# Reshaping a minibinder for a Peribacillus HPt domain protein

The target is an HPt domain-containing protein from Peribacillus.

Target sequence: MNLVNMEKYKNSLFGNIKNKLSNWLELDGGQTIPAKEIFRFLHSVKGTAGTLQLCGLTAITEQLLDGIDEDSERVWNRTELRNFLFELIEHTSKVIMHTLLSNDKQGHILAPQAFHEENEG

Starting binder: MSEIERLREIAEELEKAAEERSRRIKAALASSGGSDPGEREILKEALKELEILTDLINIIKAFLESQ

All structures and binding outcomes here are computed predictions, not measurements.

## 1. Mutant E20->D

Binder residue E20, in helix 1, has no lasting contact with the target. Does shortening it to aspartate undermine the starting design, our first reference?

Prediction: No, it keeps pace. D20 is equally unengaged, which probably explains the tie, although binder I52 picks up target G15. The reference is unchanged.

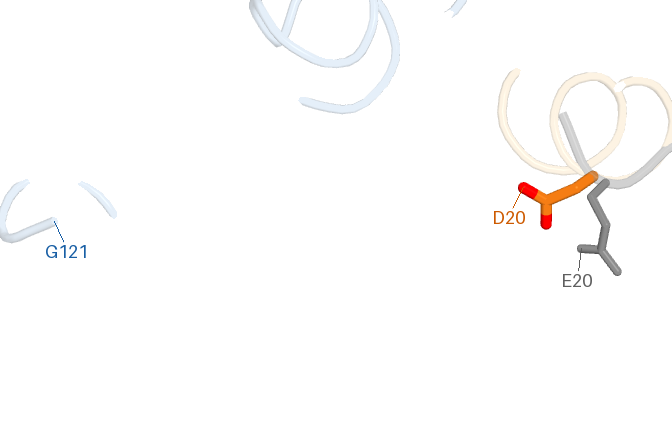
E20->D with target G121, showing the old side chain in gray, the new one in orange and the target in blue. Dashes in these pictures mark polar contacts in a single prediction; the text follows the consensus of the predictions, so the two can differ.

## 2. Mutant G38->Y and I52->Y

In binder helix 2, G38 grazes target V4, while I52 rests against target N11, F14 and K18. Does putting tyrosine at both positions improve binding?

Prediction: No, it makes binding much worse. The binder shifts, neither tyrosine finds a stable partner, and binder E41 and E45 lose packing. A bulky ring may not fit where I52 sits, but either swap could be responsible.

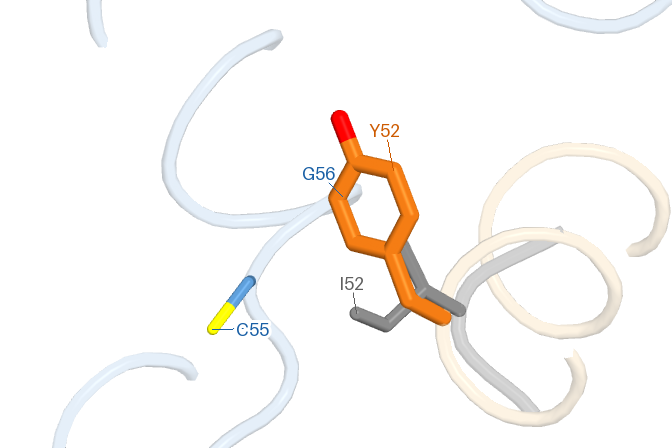
I52->Y with target C55 and G56, the old binder overlaid on the new pose.

## 3. Mutant E3->R

E3, near the start of binder helix 1, has no consistent target partner. What happens to binding when it becomes arginine?

Prediction: It likely goes up. R3 hydrogen-bonds to target N83 and lies against target F86, which binder I4 and Q67 now also touch. Arginine's long stem and polar tip seem to suit this mixed surface despite the nearby positive charge of target R82. This mutant becomes the reference.

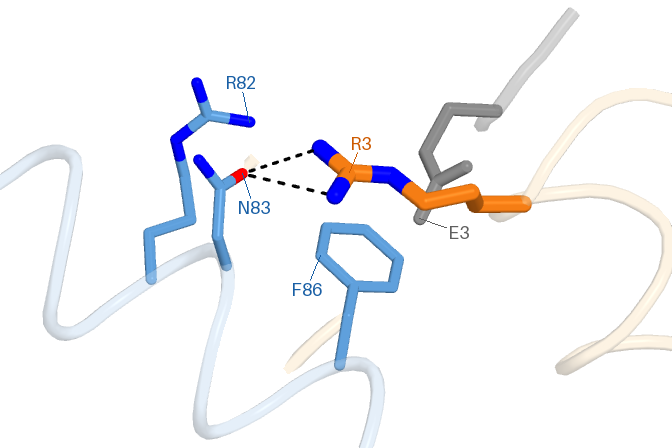
E3->R with target R82, N83 and F86.

## 4. Mutant R6->E and L7->Q

In binder helix 1, R6 forms a salt bridge with target E90, and L7 leans on target F86 and E90. How should swapping both compare with the reference?

Prediction: Likely severely impaired. The pose moves and E6 disengages, although Q7 touches target F86 and hydrogen-bonds to N83. Reversing a charge opposite an acidic residue is a plausible cause, but losing the leucine may matter too.

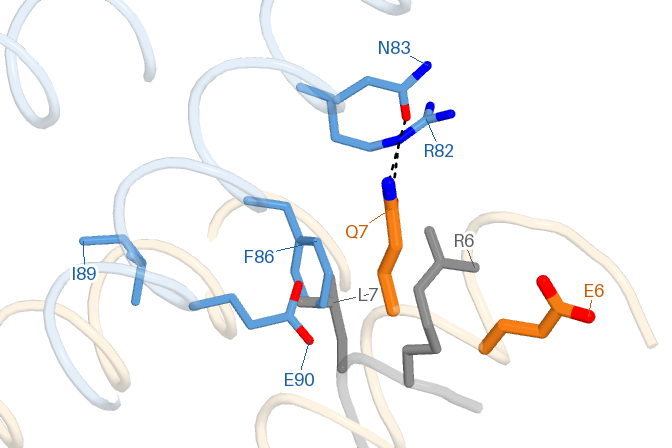
R6->E and L7->Q with target N83, F86 and E90.

## 5. Mutant R24->M

Farther along binder helix 1, R24 makes a salt bridge to target D104 and touches L110. Does methionine here impair binding?

Prediction: No, binding is left intact. M24 gives up the bridge and settles against target L110 and A111, suggesting that this charge pair is dispensable. The reference keeps R24.

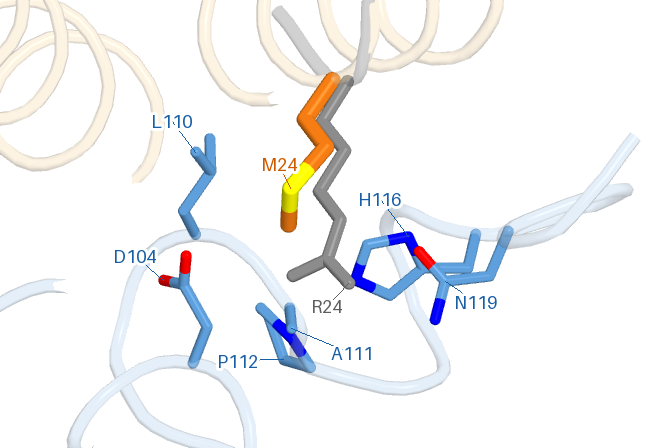
R24->M with target D104, L110 and A111.

## 6. Mutant L14->F

L14, midway along binder helix 1, sits against target M97. Does phenylalanine undermine what the reference does well?

Prediction: Yes, badly. The ring reaches target I96, M97 and L100, and binder R3 trades its hydrogen bond for salt bridges to target E87 and E90. However, binder R6 and I10 lose their packing against E90. The contacts alone don't explain so large a drop; perhaps the ring disturbs how the helix sits.

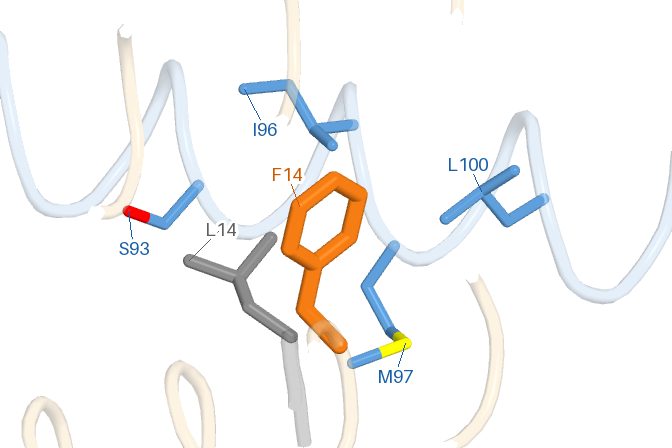
L14->F with target S93, I96, M97 and L100.

## 7. Mutant I59->L and F63->Y

In binder helix 2, I59 meets target K18, L21, L25 and I89, while F63 covers target L25, L85, F86 and I89. Do these two conservative swaps improve binding?

Prediction: No, they make it worse. L59 touches target L21, S22 and L25, letting go of K18 and I89. Y63 hydrogen-bonds to the backbone of target R82 but leaves L85. A poorer hydrophobic fit may be the cause, though this mutant cannot separate the swaps.

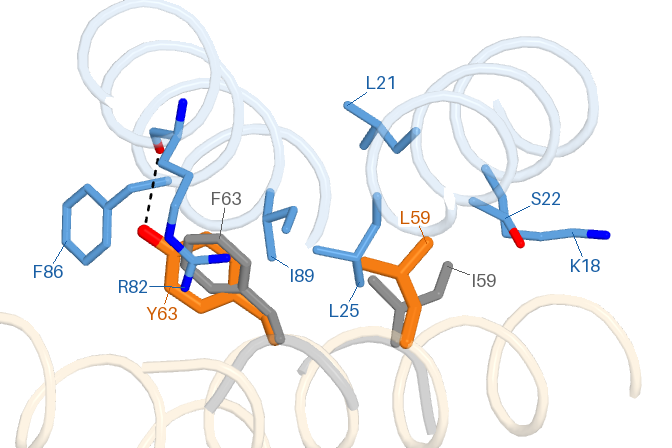
I59->L and F63->Y with target K18, L21, L25, R82 and I89.

## 8. Mutant K48->H

K48, in binder helix 2, makes no persistent target contact. What happens to binding with histidine here?

Prediction: It likely stays put. H48 reaches target N11, but that contact apparently adds little, and the swap is not kept.

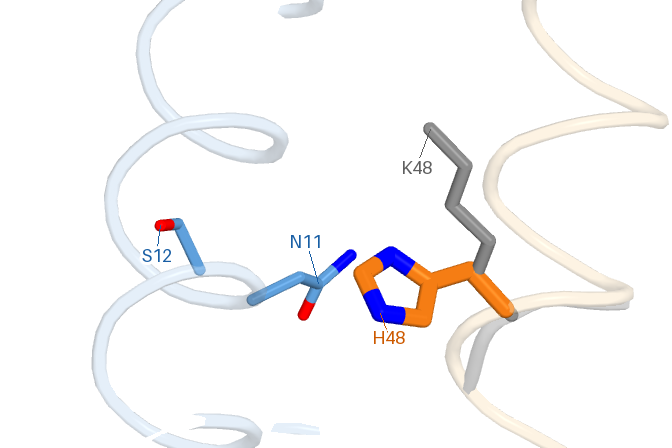
K48->H with target N11 and S12.

## 9. Mutant F63->Q and Q67->E

Binder F63 occupies the patch of target L25, L85, F86 and I89, and the binder's terminal Q67 touches target R82 and F86. What is the expected outcome of swapping both?

Prediction: Likely impaired relative to the reference. Q63 holds only target L25 and F86, while E67 loses its hold. Trading an aromatic ring for a polar amide probably suits this greasy patch poorly, though the terminal swap may contribute.

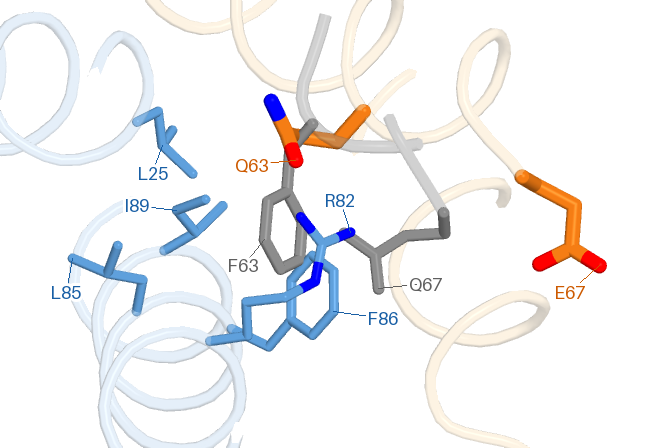
F63->Q and Q67->E with target L25, R82, L85, F86 and I89.

## 10. Mutant R21->W

R21, in binder helix 1, pairs with target D104 and hydrogen-bonds to the backbone of target L100. Does tryptophan improve binding?

Prediction: No, it's roughly neutral. W21 lies across target L100, L101 and L110, so hydrophobic packing may offset the lost polar bonds. The reference keeps R21.

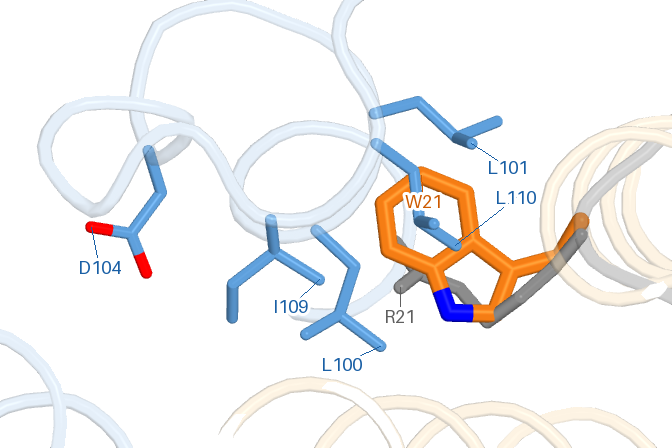
R21->W with target L100, L101, D104 and L110.

## 11. Mutant F63->Y

Binder F63, against target L25, L85, F86 and I89, now changes alone. Does tyrosine undermine the reference?

Prediction: No, it keeps pace. Y63 preserves those contacts and adds hydrogen bonding to target R82, without enough benefit to be kept. This points to I59->L, alone or in combination, as the problem in mutant 7: leucine matches isoleucine in size but branches differently.

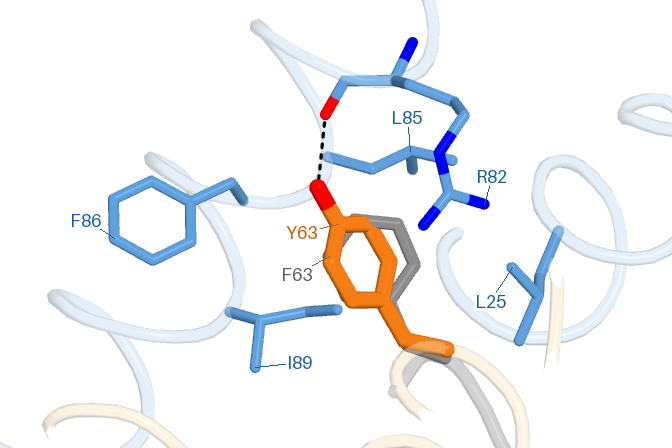
F63->Y with target L25, R82, L85, F86 and I89.

## 12. Mutant R24->W

Binder R24 contacts target D104 and L110. Does a large aromatic side chain here improve binding?

Prediction: No, it makes little difference. W24 finds no regular partner, so, together with the methionine result, this suggests the position contributes little. R24 stays.

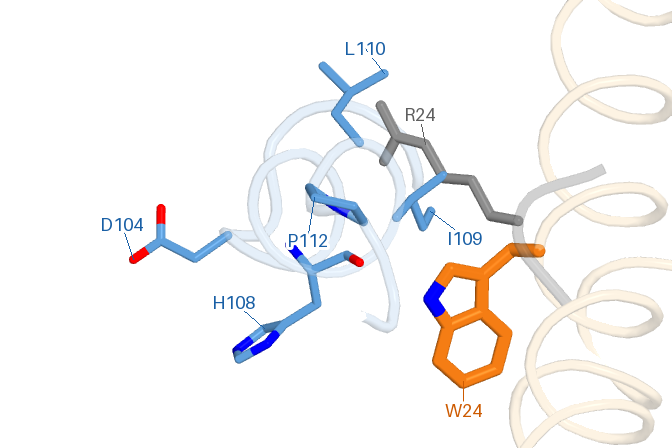
R24->W with target D104, H108 and L110.

## 13. Mutant E49->P

E49, inside binder helix 2, hydrogen-bonds to target N11, touches L100 and sits near the like-charged target E7. What happens to binding with proline?

Prediction: It likely goes down. P49 retains only target L100, and binder E45 and R21 also lose hydrogen bonds. Proline lacks both a polar tip and the backbone NH that a helix uses, which probably outweighs any relief from charge repulsion.

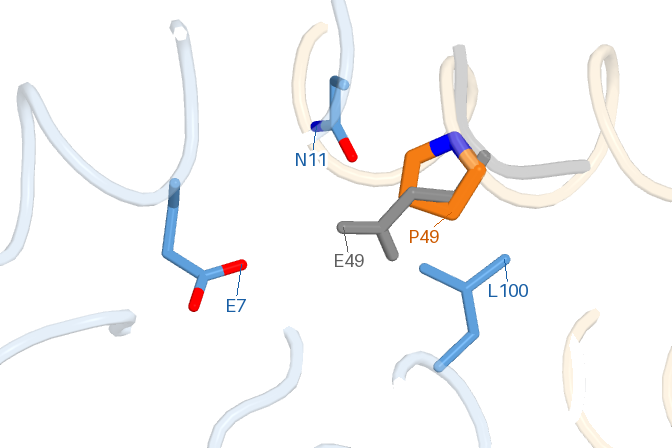
E49->P with target E7, N11 and L100.

## 14. Mutant K48->R

Binder K48 has no firm target contact in the reference. How should arginine, which keeps the charge, compare?

Prediction: Likely comparable. Like histidine, R48 touches target N11 to little apparent effect, so K48 remains.

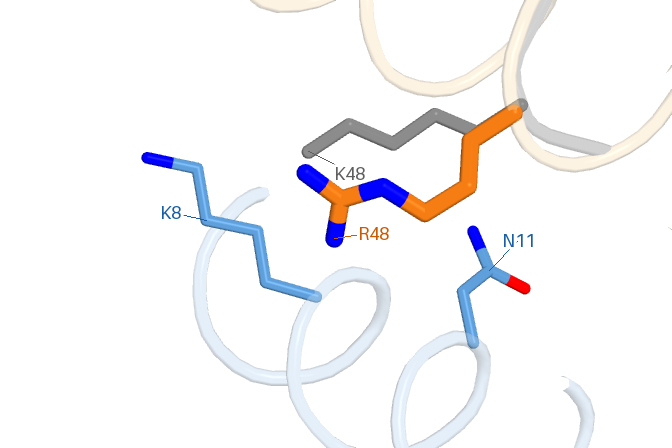
K48->R with target K8 and N11.

## 15. Mutant A17->M and L56->Q

A17 in binder helix 1 touches target M97 and L101, and L56 in helix 2 rests on target I96. Does this pair of swaps impair binding?

Prediction: No, it improves binding. M17 keeps alanine's partners and adds target L100. Q56 still meets I96 and hydrogen-bonds to target T92, S93 and the backbone of I89. A polar group can pay its way in an interface when it finds such partners, but the gain could come from either swap or both. This mutant becomes the reference.

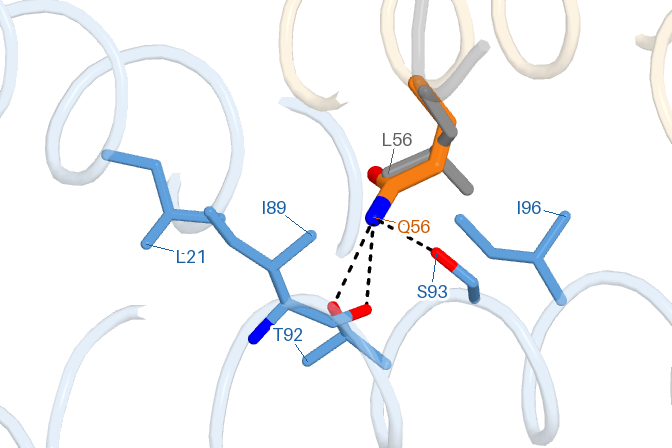
L56->Q with target I89, T92, S93 and I96.

## 16. Mutant K16->A

K16, in binder helix 1, does not reliably touch the target. Does trimming it to alanine undermine the new reference?

Prediction: No, it keeps pace. A16 also stays clear of the target, probably explaining the tie. The swap is not kept.

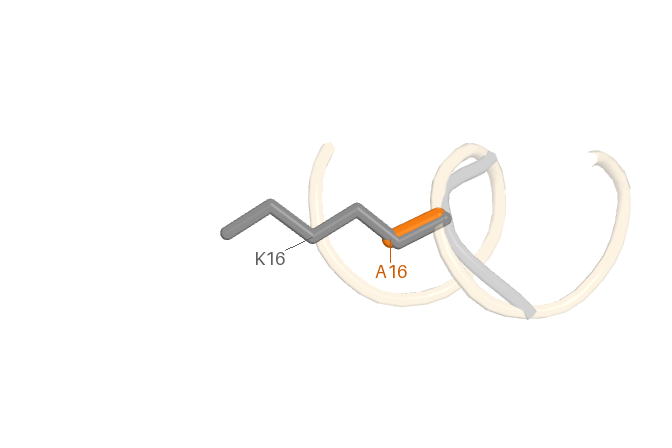
K16->A, with no target residue close enough to show.

## What this target wants from a binder

The best design carries E3->R, A17->M and L56->Q. It is predicted to bind far better than the starting binder, with a confidently modelled interface.

Final binder: MSRIERLREIAEELEKMAEERSRRIKAALASSGGSDPGEREILKEALKELEILTDQINIIKAFLESQ

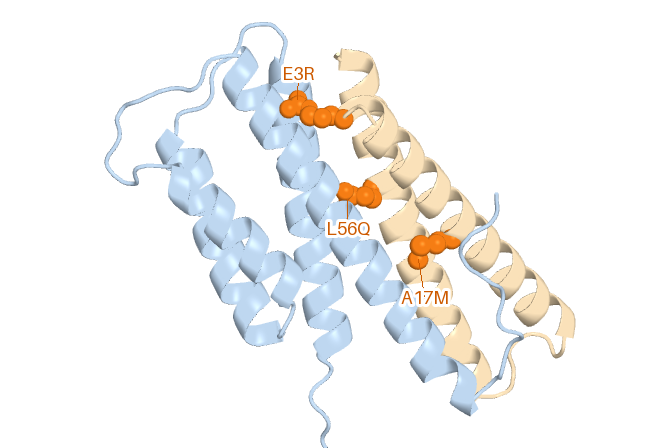
The final complex, with the target in pale blue, the binder in pale orange and the changed side chains as orange spheres.

Around target F86, the predictions favor arginine at binder position 3 and an aromatic ring, phenylalanine or tyrosine, at 63. They also favor keeping binder I59 against target L21 and I89, and the binder's R6 and L7 against target E90, though those two are only tested together.

Along the target helix from I89 to L101, they favor a combination of flexible, hydrophobic methionine at binder position 17 and hydrogen-bonding glutamine at 56, with leucine retained at 14. Binder E49 is worth keeping, as probably is I52, against target N11 and F14. Binder positions 16, 20, 21, 24 and 48 tolerate the swaps tried without a clear gain.

The predictions argue against phenylalanine at 14, proline at 49 and probably leucine at 59. They also disfavor three paired swaps: G38->Y with I52->Y, R6->E with L7->Q, and F63->Q with Q67->E. Extra contacts alone do not ensure better predicted binding; a side chain apparently has to fit its patch while leaving the rest of the binder well seated.